# Reading the interface of a minibinder for IF-3

A lone phenylalanine is the only aromatic residue in this site on bacterial translation initiation factor IF-3. It sits on a strand, with a helix and several loops completing the surface. Our binder has 90 residues and two main helices.

Target: MIRIPRVMVVDEDGEQLGILDTTEALAIAEEKGLDLVEVAPAARPPVCKIMDYGKFKYEQAKKAKKAKQASHTVKVKTIQFRPKTDDHDYDFKKKHIVTFLQAGNKVKIVMRFRGREISHVDLALEFLRHLVVEIQEYGAPESEPQREGRLITFVVAPKRTVQPG

Starting binder: NNEEEKERLAMALFFVEVQIEIYQNQLKKLAKQLAEAQRELKKLPPGSPEARELEEIIEELEQQLEEVTEKLQEMEEREAILEEAARALQ

Nothing here is measured in a lab: the structures are predictions, and every effect is judged from them. Each variant is built on and compared with the incumbent, the best design so far. Edits always refer to the binder.

## The helix face and the tail

The first variant combines F14W, V18S and Q26N, all in helix 1. Think of these edits as a predicted upgrade to binding. Binder Phe14 lies among target Leu125, Leu128, Arg129, Pro145 and Phe154. Tryptophan keeps these neighbours, reaches Val132 and Pro141, and hydrogen-bonds to the Leu125 backbone. Binder Ser18 largely gives up valine's contacts, which included those same Val132 and Pro141, so it may make room for the larger ring. Binder Asn26 gains a hydrogen bond to target Gln136. The edits share the credit, and all carry forward.

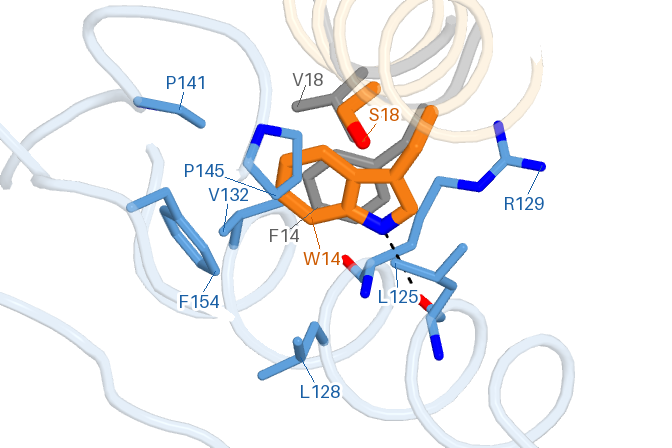
F14W and V18S near target Leu125, Arg129 and Phe154, with old side chains gray, new ones orange and target residues blue. Dashes in these pictures mark polar contacts in a single prediction; some don't hold up in repeat predictions, and the text doesn't count them.

Next come N25F in helix 1 and I57Y and Q64Y in helix 2. Predicted binding strength seems higher than for the incumbent. Binder Phe25 trades a hydrogen bond to target Gln136 for packing against Gln136 and Glu137. Positions 57 and 64 previously had no stable partner. Now Tyr57 covers Val162, Gln163 and Pro164 in the target's C-terminal tail, while Tyr64 meets Arg160 and Val162. The rings plausibly bury more surface, and all three stay.

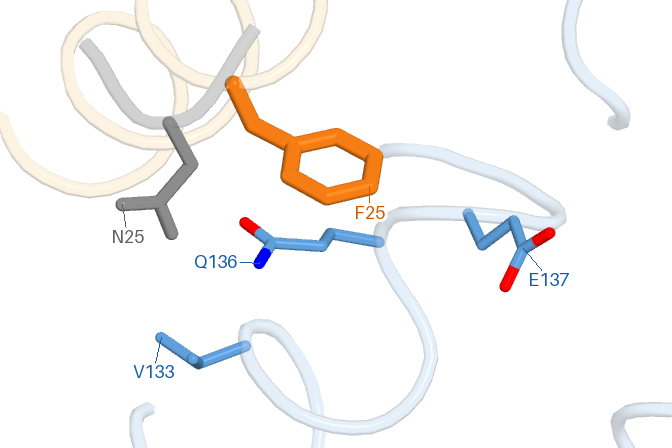
N25F beside target Val133, Gln136 and Glu137.

With I22E alone, the modelled complex binds far less tightly than the incumbent's. In helix 1, Ile22 rests against target Val132 and Ala140. Glutamate keeps Ala140 and forms a salt bridge with Lys159, but loses Val132, and the binder shifts. The bridge apparently cannot repay the cost of putting charge on a nonpolar patch.

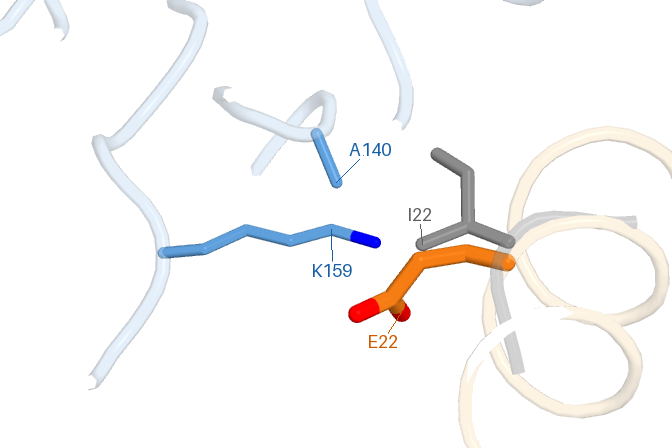
I22E with target Ala140 and Lys159, the old binder overlaid on the new pose.

The E5Q, Y57H variant is predicted to bind about as well as the incumbent. Near the binder's N-terminus, Gln5 drops glutamate's contacts with target Ala40 and Ala42. Binder His57 touches the same tail residues as tyrosine, suggesting that a smaller ring suffices. Neither edit is kept.

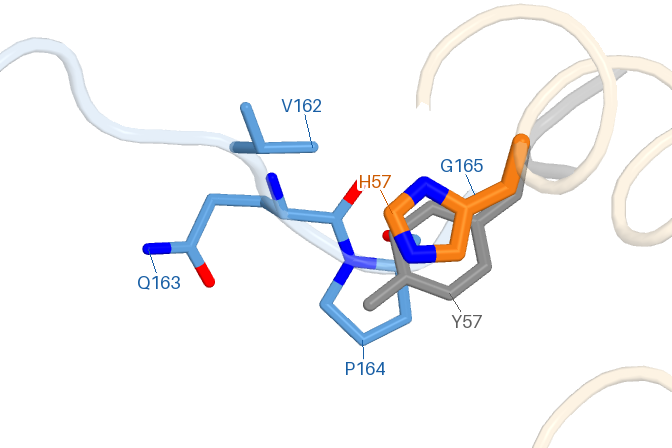
Y57H along target Val162 through Gly165, the old binder overlaid on the new pose.

Assessed for binding, the K29H, L61D, R87S variant is computed to hold less strongly than the incumbent. In helix 1, His29 exchanges lysine's salt bridge to target Glu137 for contact with Gln163. In helix 2, Asp61 loses leucine's contact with target Val162, and both binder tyrosines lose some hold on the tail. Binder Arg87 only grazed the target anyway. Aspartate facing valine is a reasonable suspect, though untested alone.

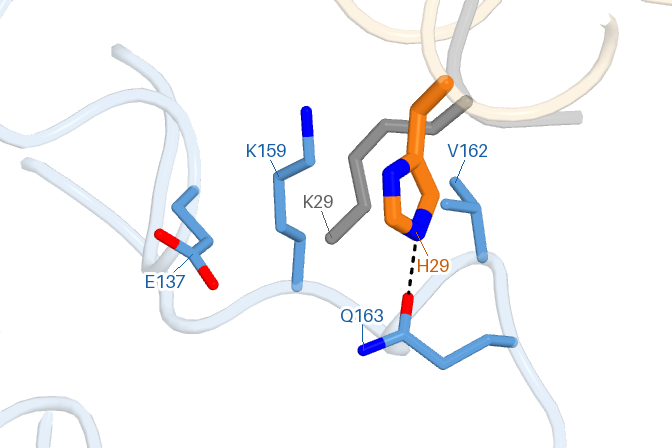
K29H with target Glu137, Lys159, Val162 and Gln163.

## The central loop and its surroundings

Together, F15Y, E21Q and Y64H make predicted binding no different. In helix 1, Tyr15 lies along target Pro141 through Glu144, just as phenylalanine does. Binder Gln21 replaces a salt bridge to target Arg129 and contact with Val133 with a hydrogen bond to Gln136. Binder His64 retains target Val162 but releases Arg160. The changes may be small or may cancel, and the incumbent stays.

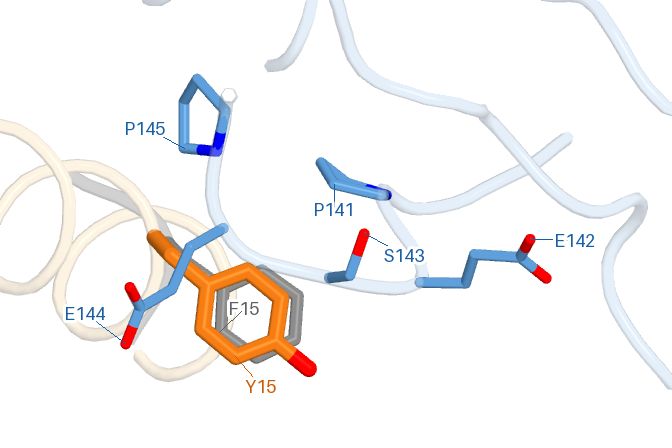
F15Y along target Pro141 through Pro145.

Think of Y57R with E84A, both in helix 2, as neutral for predicted binding. Binder Arg57 lets go of the tail, Ala84 loses glutamate's contact with target Val10, and the pose moves. The contacts do not explain why this costs so little, but they caution against calling Tyr57 essential. The pair is not adopted.

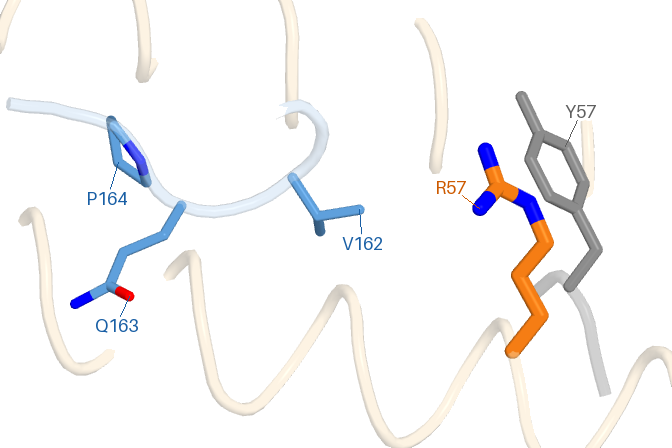
Y57R beside target Val162, Gln163 and Pro164.

For M11K, E53Q and E60R, predicted binding strength seems far lower than for the incumbent. In helix 1, Met11 nestles among target Leu125, Pro145 and Ile152, whereas lysine keeps only Pro145. In helix 2, the two glutamates merely brushed the tail; Gln53 has no stable partner, and Arg60 hydrogen-bonds to the target's Gln163 backbone. A charge in methionine's greasy niche is the likeliest cause.

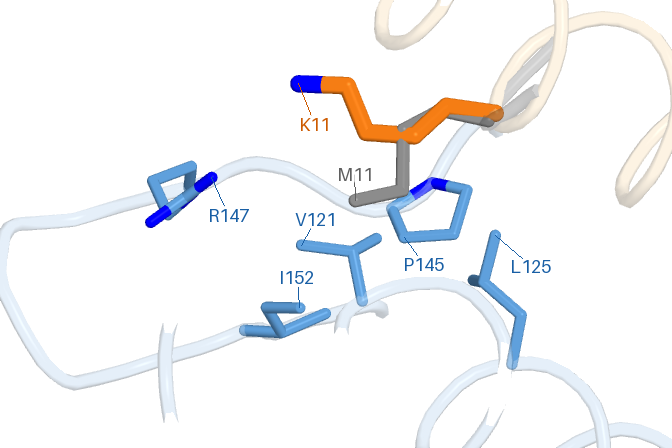
M11K among target Val121, Leu125, Pro145, Arg147 and Ile152.

With F15Y, F25Y and Y57R, the modelled complex binds less tightly than the incumbent's. Binder Tyr15 preserves its contacts, Tyr25 keeps target Gln136 but loses Glu137, and Arg57 only skims Pro164. Binder Leu61 and Tyr64 also shed tail contacts. F15Y and Y57R each appeared in a neutral variant, so suspicion falls on F25Y or on the combination.

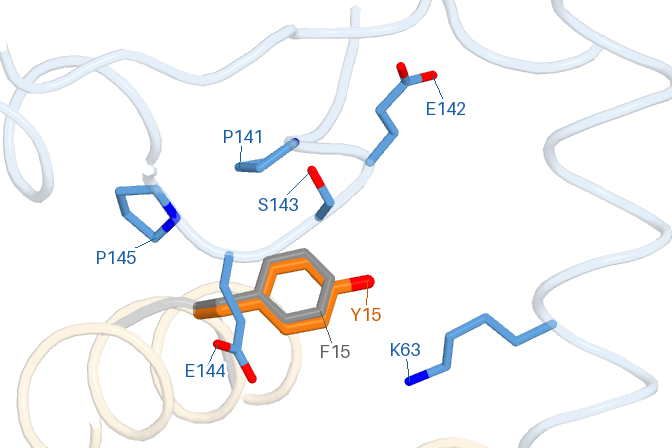
F15Y with target Lys63 and Pro141 through Pro145.

## Along the target helix

The E21H variant is predicted to bind more avidly than the incumbent. In helix 1, Glu21 forms a salt bridge with target Arg129 and touches Val133. Histidine gives up the bridge, keeps Val133 and hydrogen-bonds to Gln136. Glutamine made that bond earlier without the Val133 contact, so the ring's advantage may be that it does both. This gain belongs to a single edit, which carries forward.

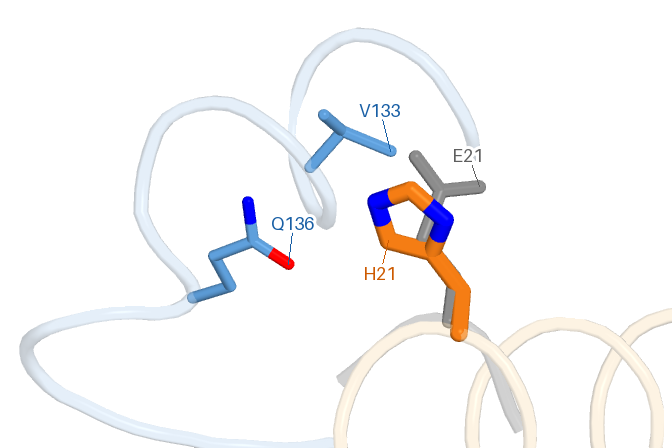
E21H with target Val133 and Gln136, the old binder overlaid on the new pose.

When E7K, I22D and E67P are assessed, computed binding is far weaker than the incumbent's. The variant cannot be placed reliably, so we reason from the old contacts. Binder Glu7 pairs with target Arg147, which lysine should repel. Aspartate at 22 again brings charge toward target Ala140. Proline at 67 removes a salt bridge to target Arg160 and may distort helix 2. Any of these could contribute.

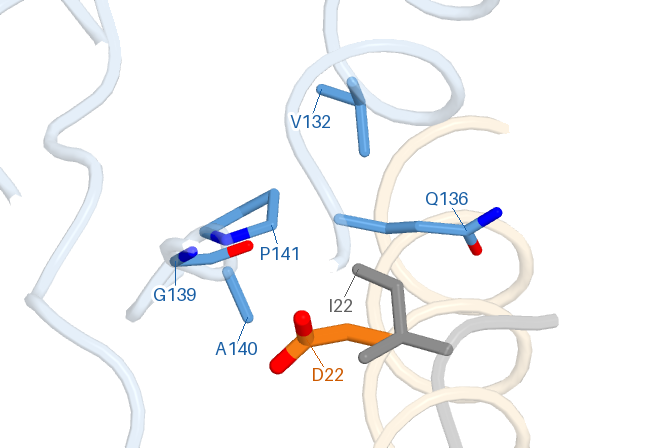
I22D near target Val132, Gln136 and Ala140, the variant overlaid on the earlier pose.

M11Q with L61A makes predicted binding much weaker. Again the pose is too uncertain to read. Glutamine is uncharged but still polar for the niche formed by target Leu125, Pro145 and Ile152. Alanine at binder position 61 is probably too short to cover target Val162. Both edits reduce hydrophobic surface, and their effects cannot be separated.

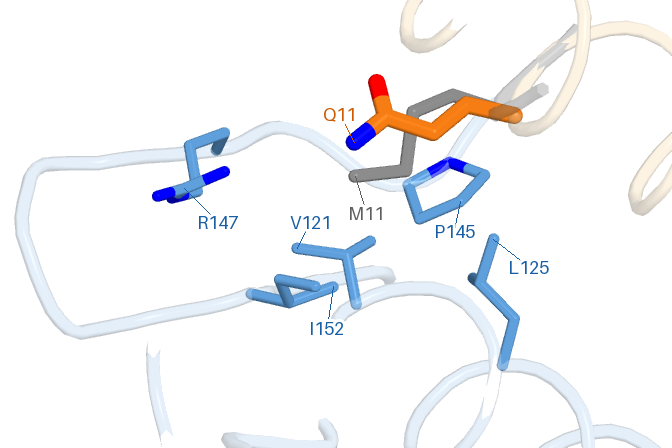
M11Q among target Val121, Leu125, Pro145, Arg147 and Ile152.

Think of S18R, K29L and E56D as a large predicted downgrade to binding. No dependable pose emerges. In the incumbent, Ser18 hydrogen-bonds to target Arg129, so an arginine there could bring both crowding and repulsion. Leucine at 29 cannot form lysine's salt bridge to target Glu137, while binder Glu56 has no lasting contact to lose.

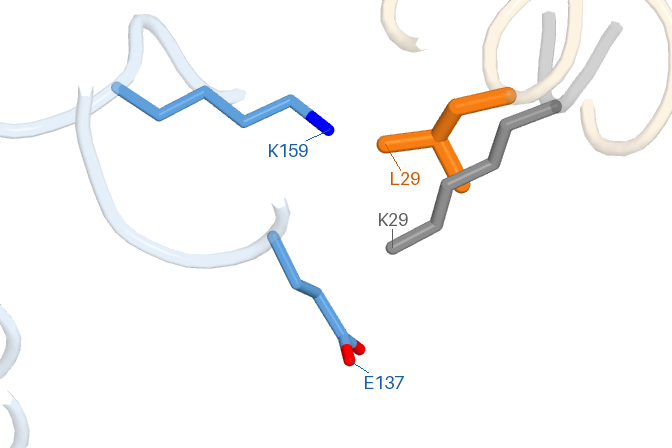
K29L with target Glu137 and Lys159, the variant overlaid on the earlier pose.

## The tail and the polar rim

With E17Q, E60K and L61F, predicted binding strength seems lower than for the incumbent. In helix 1, Gln17 turns a salt bridge with target Arg129 into a hydrogen bond. In helix 2, positions 60 and 61 both leave target Val162: Phe61 meets Pro164, which Lys60 just grazes. The binder's tyrosines lose tail contacts too. Phenylalanine may be the wrong shape here despite being hydrophobic.

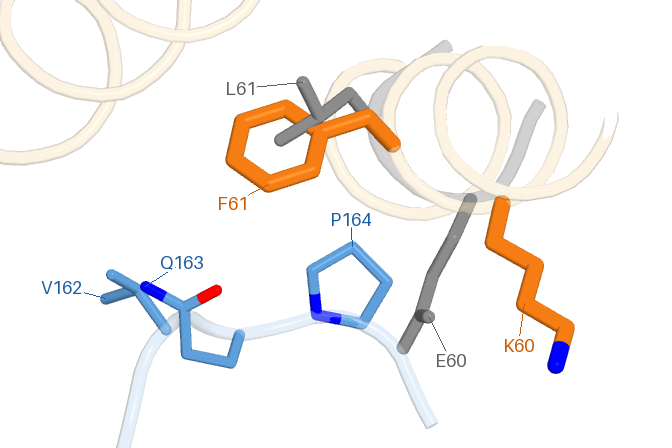
E60K and L61F beside target Val162, Gln163 and Pro164, the old binder overlaid on the new pose.

With K29Q and L61I, the modelled complex binds more tightly than the incumbent's. Binder Gln29 makes no stable contact, losing the salt bridge to target Glu137 but also lysine's proximity to the like-charged Lys159. Ile61 keeps target Val162, and binder Gln33 gains a hydrogen bond to that residue's backbone. Relief of repulsion alone is an incomplete explanation, since variants with His29 and Leu29 fared worse, albeit alongside other edits. Both edits carry forward.

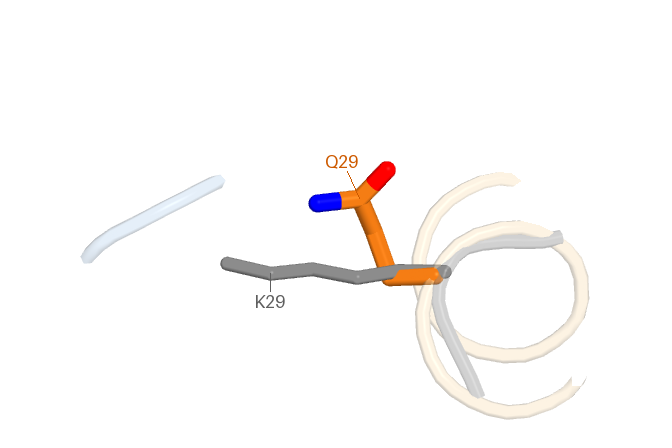
K29Q, the old binder overlaid on the new pose, with no target residue near enough to draw.

The E17Q, Q19G, F25W variant, edited only in helix 1, is expected to bind about as well as the incumbent. Gln17 again hydrogen-bonds to target Arg129, Gly19 loses glancing contacts with Ala140 and Pro141, and Trp25 covers Gln136 and Glu137 as phenylalanine does. The pose shifts, and binder Gln33 loses its hydrogen bond. The larger ring brings no evident benefit, and the incumbent stays.

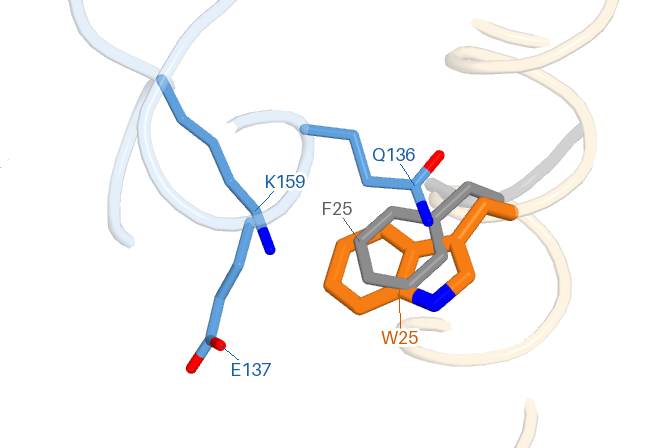
F25W with target Gln136, Glu137 and Lys159, the old binder overlaid on the new pose.

## The whole interface

The best design carries F14W, V18S, E21H, N25F, Q26N, K29Q, I57Y, L61I and Q64Y. It is predicted to bind far better than the start, with a confidently modelled interface.

Final binder: NNEEEKERLAMALWFVESQIHIYQFNLKQLAKQLAEAQRELKKLPPGSPEARELEEYIEEIEQYLEEVTEKLQEMEEREAILEEAARALQ

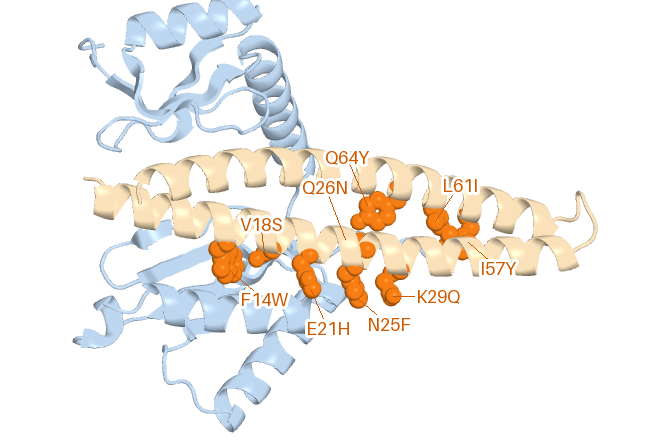
The final complex, with the target pale blue, the binder pale orange and changed side chains as orange spheres.

The predictions favor a hydrophobic core on binder helix 1: methionine at 11 against target Pro145 and Ile152, tryptophan at 14 reaching Phe154, an aromatic at 15 along Pro141 through Glu144, and isoleucine at 22 on Ala140. Beside these, they favor a small residue at 18, histidine at 21 between target Val133 and Gln136, and phenylalanine or tryptophan at 25.

On helix 2, they favor isoleucine or leucine at 61 against target Val162, flanked by rings at 57 and 64, although 57 is forgiving. At the rim, the best design has glutamine at 29 and keeps glutamates at 7, 17 and 67 opposite target arginines.

The clearest thing to avoid is an acid at 22, even one that gains a salt bridge. On the evidence of combined edits, the predictions also disfavor polar side chains at 11, arginine at 18, and charged, tiny or aromatic replacements at 61.